Substitutions in a minibinder against an ABM domain protein

The target is an ABM domain-containing protein from the Terrabacteria group, and the sequence used here may be just one domain of it.

Target sequence: MTATPTGYVTVVWDAKAKAGREDDLKAFITAAVTPSRNDPGNIDYEAHEVEGRPGEFVIYERWETRAHLDAHLAAPRMRELVPQMLELLDGSIEDGIRLLRPFRPAH

Starting minibinder, 87 residues: GAKLSKEQEEKLEKIGEKVVDEFFRNYDPDKLSQKEIRKILIEIADEFADEVLEAAKNAGPGFSPALMVFLFRSYVIKAYKKRMAAR

Modelled complex:
Amino acid sequence: MTATPTGYVTVVWDAKAKAGREDDLKAFITAAVTPSRNDPGNIDYEAHEVEGRPGEFVIYERWETRAHLDAHLAAPRMRELVPQMLELLDGSIEDGIRLLRPFRPAH
Amino acid sequence: GAKLSKEQEEKLEKIGEKVVDEFFRNYDPDKLSQKEIRKILIEIADEFADEVLEAAKNAGPGFSPALMVFLFRSYVIKAYKKRMAAR
């Protein structure tokens, strides 16, 4: 069997709410899920609560290409989200974003 | 990944102040809704995209132009809020 090609981009976004804004951040993230899944090239967009850490969330994303991720970030609806993120997040937006590349075991 | 250096952050803050300066030269926030203000600020911010990308060109692997412009909008919004608080 041949190996499956791996050209996708993985993003993990760690989002922590300001004290007292936990439900608001959850609602904000929830509202982002379906539109993000509908953006071209989205493979996964899955929101998670961190067990035992109320108000802390992890969003797992995969995009077919870097260009698809870039288009997602440039979408008109994304332009309006920054003020809401700043109001709700504890810490900076960029500190929570990690771009990841998969690796495989050696055979 | 890679983070902006303190110098790069200061450059982005300065560019954000330019966006806010342009906003106040052309608009009165007292005559606009918050939604209109945010839209105008982001439109002005997009005019500075080349300057933003130059200021952050050595931010490291993994940053994209779209991610940098997206993050720059936070600097613009922070600058605007700071200016309004000082009025």
């Amino acid at each position: 069997m041949t190996a499956t090609p791996t050209g996708y981009v993985t993003v993990v976004w760690d989002a922590k709410a300001k004290a007292g804004r936990e439900d608001d951040l959850k609602a904000f993230i929830t509202a982002a899920v379906t539109p993000s899944r509908n953006d071209p090239g989205n493979i996964d967009y899955e929101a998670h609560e961190v067990e035992g850490r109320p108000g802390e969330f992890v969003i797992y994303e995969r995009w077919e290409t870097r260009a698809h991720l870039d288009a997602h970030l440039a979408a008109p609806r994304m332009r309006e989200l920054v003020p809401q993120m700043l109001e709700l997040l504890d810490g900076s937006i960029e500190d929570g974003i990690r771009l990841l590349r998969p690796f495989r075991p050696a055979h | 990944g890679a983070k902006l250096s303190k110098e790069q952050e200061e450059k982005l803050e300065k560019i954000g102040e330019k966006v806010v300066d342009e906003f106040f030269r052309n608009y009165d926030p007292d005559k606009l809704s918050q939604k209109e203000i945010r839209k105008i600020l982001i439109e002005i911010a997009d005019e500075f995209a080349d300057e933003v990308l130059e200021a952050a060109k050595n931010a490291g692997p993994g940053f994209s132009p779209a991610l940098m412009v997206f993050l720059f909008r936070s600097y613009v919004i922070k600058a605007y809020k700071k200016r309004m608080a000082a009025r």

The site is mostly helical. It includes the target's nonpolar Leu73, Met78, Val82, Pro83, Met85 and Leu86, along with the charged Arg66, Asp70, Arg79, Glu80, Glu94 and Asp95. A loop contributes Ile93, and a strand contributes Ile97 and Leu99. The starting binder meets this surface mainly through helices 2 and 3 and the loop between them.

All the structures and effects described here are predictions from a model, and none has been checked by experiment. Each mutant is compared with the parent, meaning the best design up to that point.

1. G62D replaces a binder loop glycine that only grazes the target's Leu99. Predicted binding is essentially unchanged, and the starting design remains the parent. Asp62 makes a backbone hydrogen bond with the target's Arg66, but that bond alone appears too little to matter.

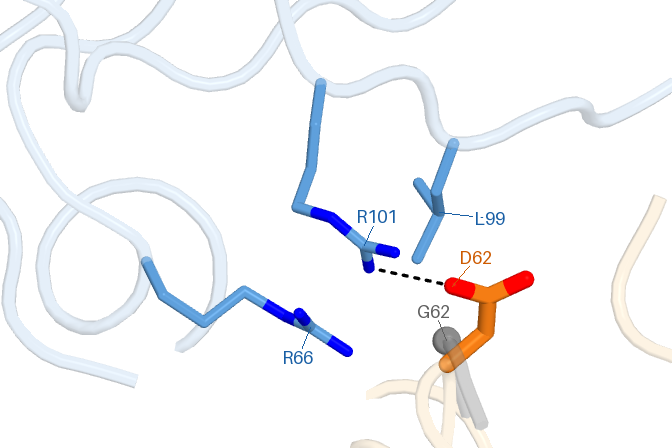
G62D, with the old residue in gray, the new side chain in orange, and the target's Arg66, Leu99 and Arg101 in blue. Dashes in these pictures mark polar contacts in a single prediction; the text goes by what most predictions agree on, which may be fewer bonds.

2. A66R puts a long, positive side chain on helix 3, where the binder's alanine rests against the target's Asp70. The mutant scores below the parent and is dropped. The model cannot place it reliably on the target. Arginine could in principle pair with aspartate, so a plausible reading is that this spot lacks room for it.

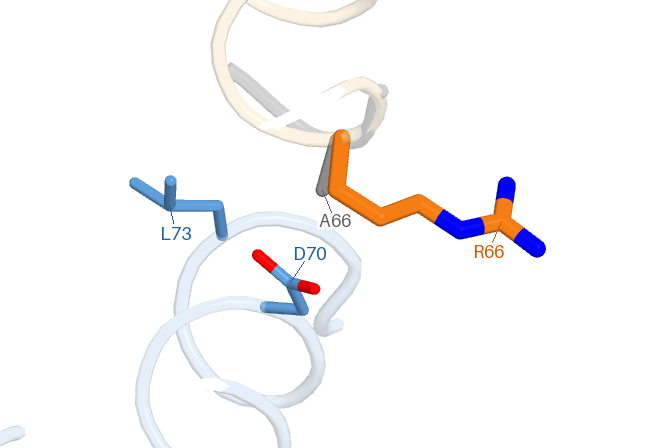
A66R beside the target's Asp70 and Leu73.

3. L71Y changes a helix 3 leucine lying against the target's Ile93 and Glu94. The score is about level with the parent's, so leucine stays. Tyrosine touches the same residues, which suggests that its ring and hydroxyl add little to the packing leucine already supplies.

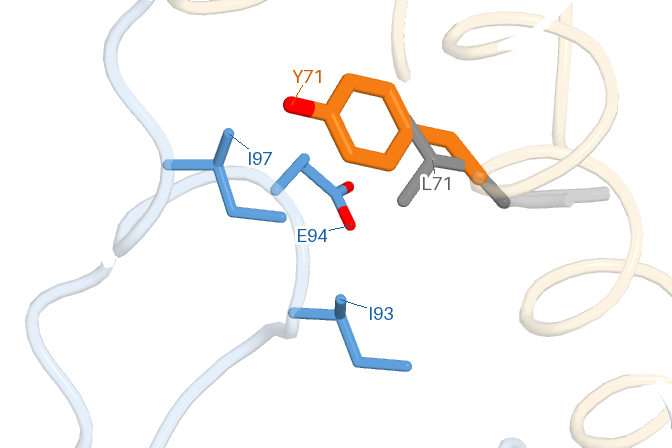
L71Y with the target's Ile93, Glu94 and Ile97.

4. F63Q+Y75K exchanges two binder aromatics for polar residues. Phe63 in the loop lightly contacts the target's Arg66, and Tyr75 on helix 3 does the same with its Glu94. The pair is computed to be neutral and is not kept. The mutant's placement is uncertain, so there is no telling whether Lys75 pairs with the glutamate.

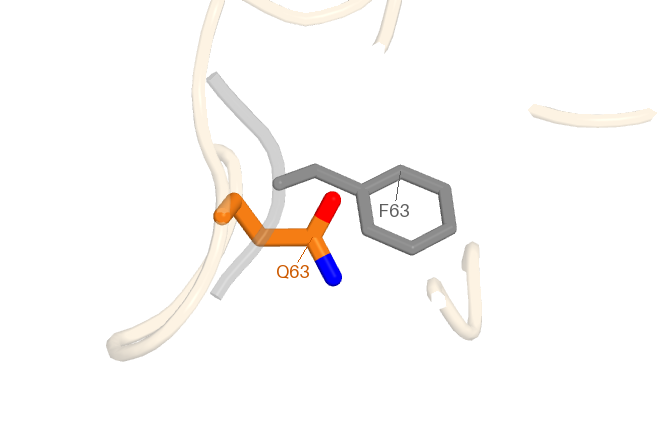
The F63Q substitution, with no target residue near enough to be drawn.

5. S74K+K78W alters two positions a turn apart on helix 3, both in contact with the target's Leu86. This mutant is inferior by the score and is set aside. No dependable binding geometry emerges. Bulkier side chains may crowd the leucine, or Lys74 may bring charge onto a nonpolar surface, but neither substitution can be blamed individually.

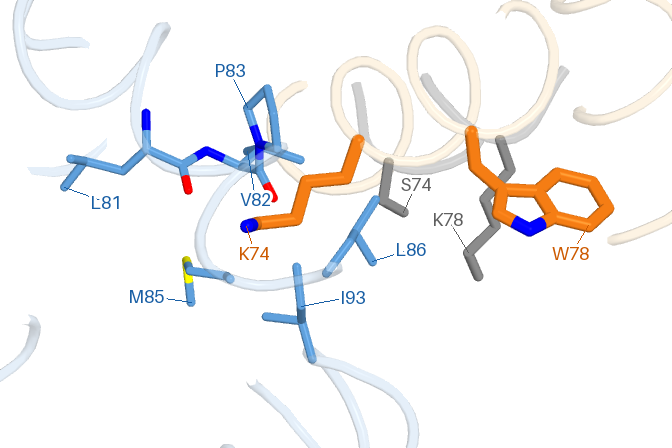
S74K+K78W laid onto the parent's pose, with the target's Val82, Pro83, Met85, Leu86 and Ile93.

6. F70D substitutes aspartate for the helix 3 phenylalanine that sits among the target's Met78, Val82 and Met85. Predicted binding is reduced, and Phe70 is retained. The new contacts cannot be read with confidence. Most likely the substitution both removes hydrophobic packing and leaves a carboxylate where nothing compensates it for lost water.

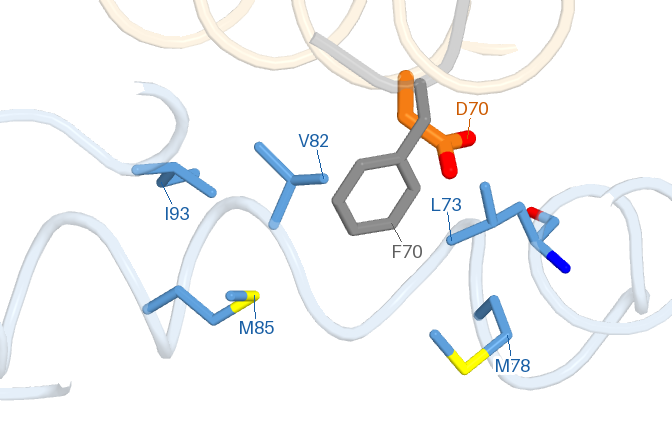
F70D superimposed on the parent's pose, with the target's Leu73, Met78, Val82, Met85 and Ile93.

7. R38K trades one positive residue for another on helix 2, where the arginine leans on the target's Pro83. The mutant scores about the same as the parent, which stays in place. Its position on the target is unresolved, but the result suggests that arginine's guanidinium group has no special role here.

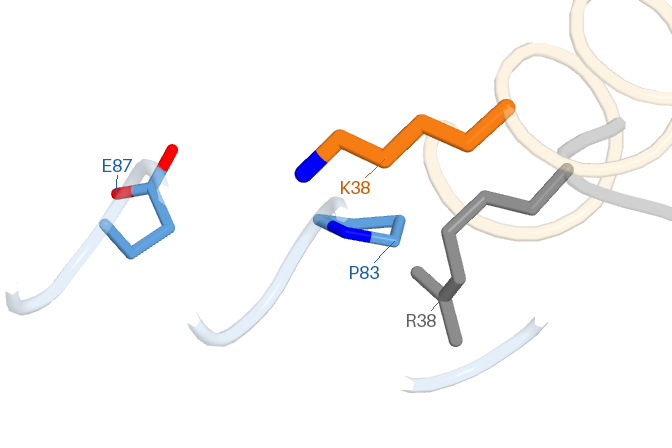
R38K near the target's Pro83 and Glu87.

8. E43R reverses the charge of a helix 2 residue in marginal contact with the target's Arg79. There is no clear change in predicted binding, and the substitution is not carried forward. Arg43 is just as peripheral, while the binder's Lys39 gains contact with the target's Glu80. Position 43 is probably too loosely engaged for its charge to count.

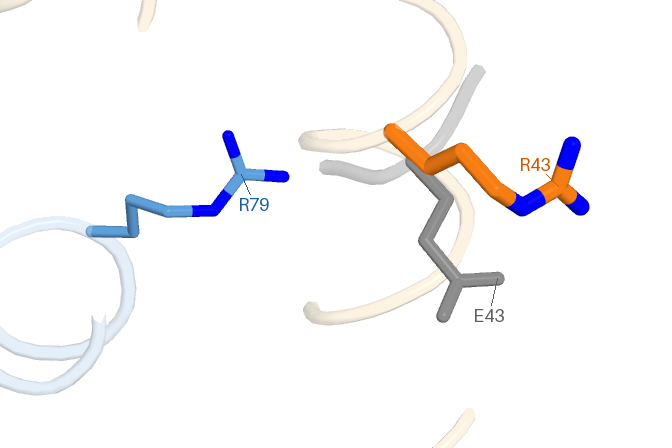
E43R and the target's Arg79.

9. L67W enlarges a helix 3 residue that meets the target's Leu73. By the score it is neither superior nor inferior, so the parent stands. Tryptophan keeps that contact and reaches the target's Glu94 and Ile97, but the binder's Leu71 loses touch with the target's Ile93. The gain and the loss may cancel.

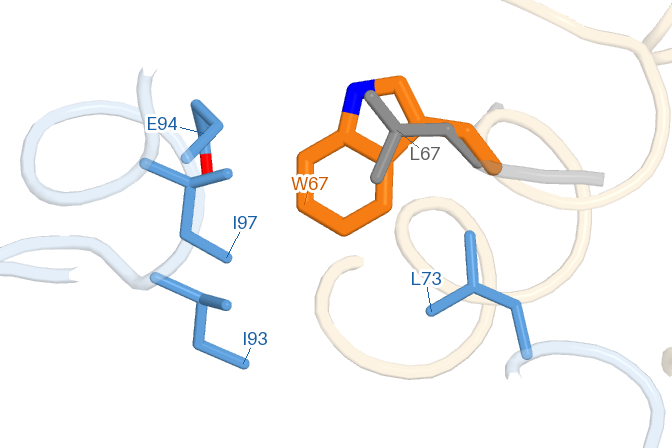
L67W among the target's Leu73, Ile93, Glu94 and Ile97.

10. D46T+S74M replaces the helix 2 aspartate that forms a salt bridge with the target's Arg79, and the helix 3 serine next to its Leu86. The combination is computed to be unfavorable and is discarded. The model offers no trustworthy arrangement for it. Threonine cannot form the salt bridge, and methionine may be too large, as lysine may be in mutant 5, but the two effects cannot be separated.

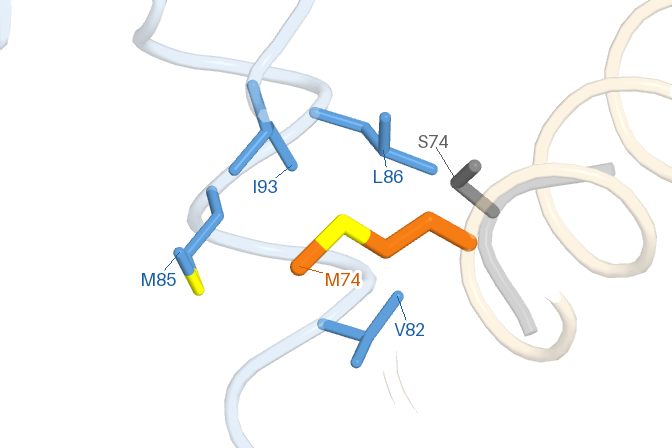
S74M with the target's Val82, Met85, Leu86 and Ile93.

11. L71F returns to the binder leucine that contacts the target's Ile93 and Glu94. Predicted binding is about unchanged, and leucine is again kept. The ring's contacts are uncertain. Taken with L71Y, this suggests that the position tolerates aromatic side chains without profiting from them.

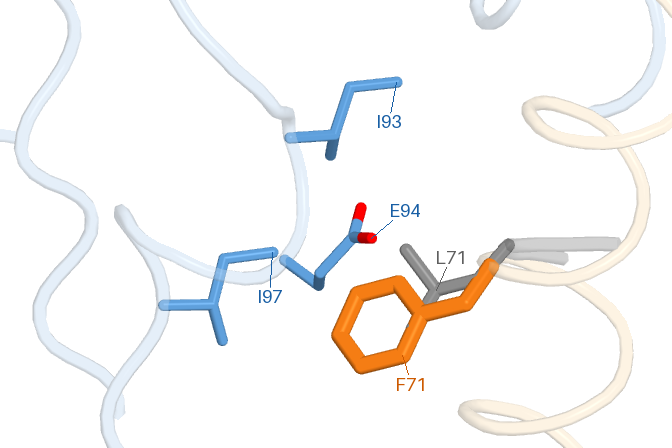
L71F beside the target's Ile93, Glu94 and Ile97.

12. K3H changes a lysine in the binder's N-terminal loop that brushes the target's Asp95. The mutant scores level with the parent and is not adopted. Histidine makes no persistent contact with the target, so the lysine's approach to the aspartate probably contributes little.

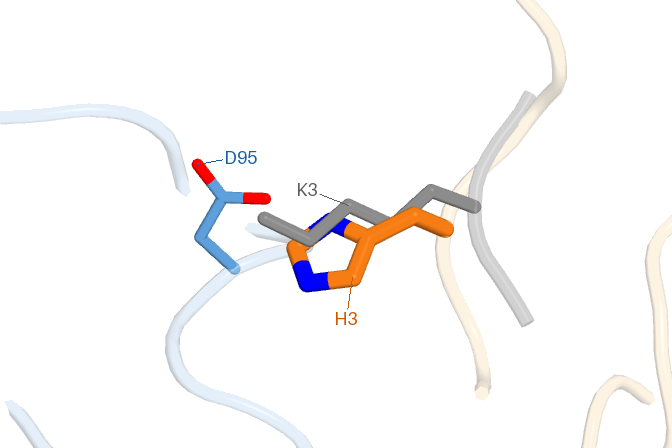
K3H and the target's Asp95.

13. F63L puts leucine in place of the binder loop phenylalanine that skims the target's Arg66. The computed effect is neutral, leaving the parent as it is. Leu63 has no lasting contact with the target. As in mutant 4, the aromatic ring seems dispensable.

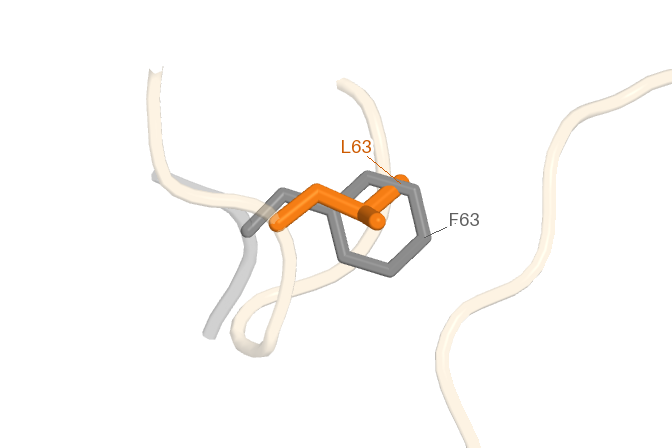
F63L, with no target residue within drawing distance.

14. G62E places glutamate at the binder loop glycine that grazes the target's Leu99. The modelled interface improves, and this mutant becomes the parent. Glu62 makes a backbone hydrogen bond with the target's Arg66 and settles against Leu99. The binder's Ser64 also gains a hydrogen bond to Arg66, and its Ala2 pairs backbone to backbone with the target's Glu94. Since Asp62 forms a backbone bond to Arg66 without benefit, the difference may lie in glutamate's longer reach and the accompanying bonds elsewhere.

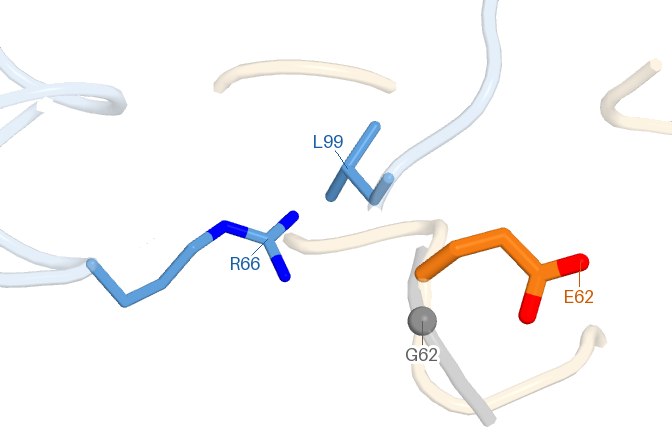
G62E with the target's Arg66 and Leu99.

15. R38D shortens the helix 2 residue next to the target's Pro83 and reverses its charge. The mutant is superior by the score, so the parent now carries R38D+G62E. Asp38 touches the same proline, and the contacts do not explain the gain. Because lysine is neutral here, a longer-range electrostatic effect or a preference for a shorter side chain is possible.

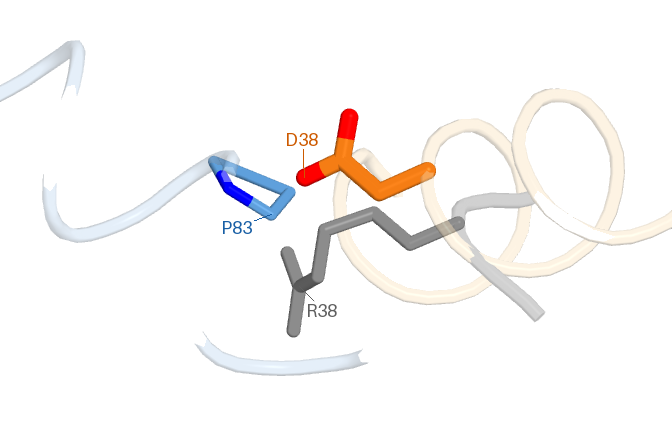
R38D next to the target's Pro83.

16. S64A removes the hydroxyl from a binder loop serine that hydrogen bonds to the target's Arg66 and Asp70. The modelled interface deteriorates, and serine stays. Alanine has only faint contact with those residues, and the backbone bond between the binder's Glu62 and Arg66 disappears too. The serine probably both engages the target directly and holds the neighboring loop in position.

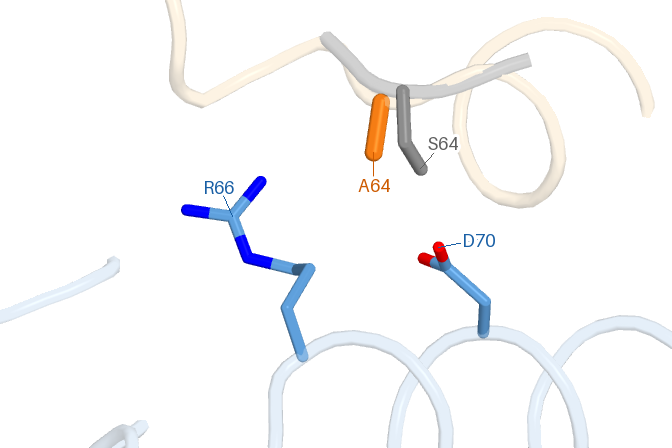
S64A with the target's Arg66 and Asp70.

17. A2L enlarges a residue near the binder's N terminus whose backbone, in the current parent, hydrogen bonds to the backbone of the target's Glu94 and Ile97. Predicted binding is greatly improved, and A2L joins the parent. Leucine keeps those bonds and adds packing against both residues. The binder's Glu9 no longer sits near the like-charged Glu94, while its Glu62 gives up contact with the target's Leu99. The likely reason for the gain is that an already anchored backbone lets leucine bury nonpolar surface at little cost, perhaps helped by reduced repulsion.

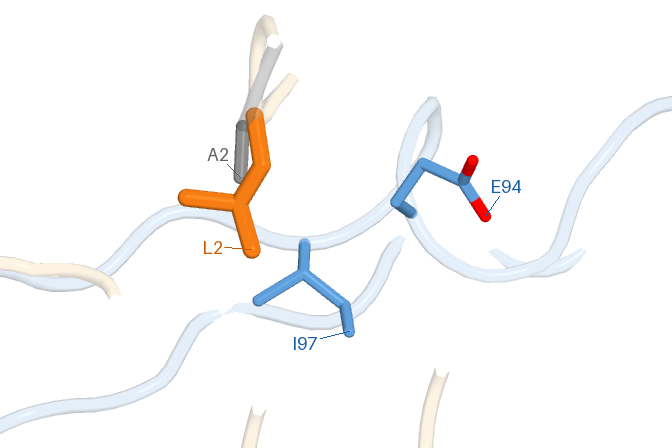
A2L beside the target's Glu94 and Ile97.

18. E9K+R73V changes a helix 1 glutamate that now has no stable target contact, and a helix 3 arginine that lies against the target's Val82 and its like-charged Arg79. The mutant scores above the parent and replaces it. Lys9 makes no consistent contact, while Val73 keeps the one with Val82. The binder's Val69 and Phe70 now meet Arg79, and its Ile42 trades the target's Pro83 for Glu80. Relief of repulsion between the arginines is a reasonable explanation, although neither substitution is tested alone and Lys9 could contribute from a distance.

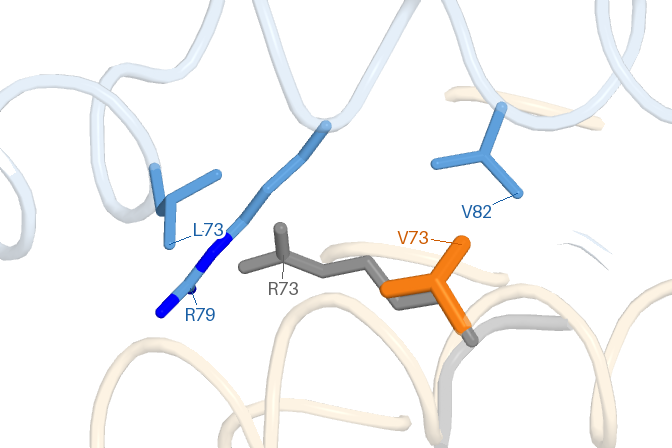
R73V with the target's Leu73, Arg79 and Val82.

The best design overall is mutant 18, which carries A2L+E9K+R38D+G62E+R73V. It scores far above the starting design, and its interface is predicted with confidence.

Final sequence: GLKLSKEQKEKLEKIGEKVVDEFFRNYDPDKLSQKEIDKILIEIADEFADEVLEAAKNAGPEFSPALMVFLFVSYVIKAYKKRMAAR

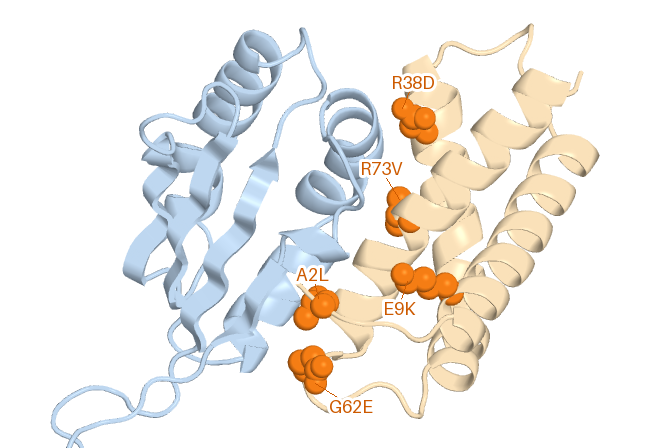
The whole final complex, with the target in pale blue, the binder in pale orange, and side chains that differ from the start as orange spheres.

Against this target, the predictions favor a largely nonpolar face on binder helix 3. Phe70 is at its center, contacting the target's Leu73, Met78, Arg79, Val82 and Met85, with the binder's Leu67, Val69, Leu71, Val73 and Ile77 around it. Aromatics at binder positions 67 and 71 bring no computed advantage. Near the target's Arg79, the favored arrangement is a salt bridge from the binder's Asp46 with nonpolar neighbors. Aspartate is preferred at binder position 38, for reasons that remain unclear.

The predictions also favor two anchors outside the helices. One is a hydrophobic leucine at binder position 2, on a backbone paired with the target's Glu94 and Ile97. The other is the loop facing the target's Arg66 and Asp70, with a hydrogen-bonding serine at binder position 64 and glutamate at 62.

The binder substitutions they disfavor are arginine at 66, aspartate at 70 and loss of the hydroxyl at 64. A long side chain at 74, loss of the acid at 46 and a positive charge at 73 also look worth avoiding, though that evidence comes only from paired substitutions.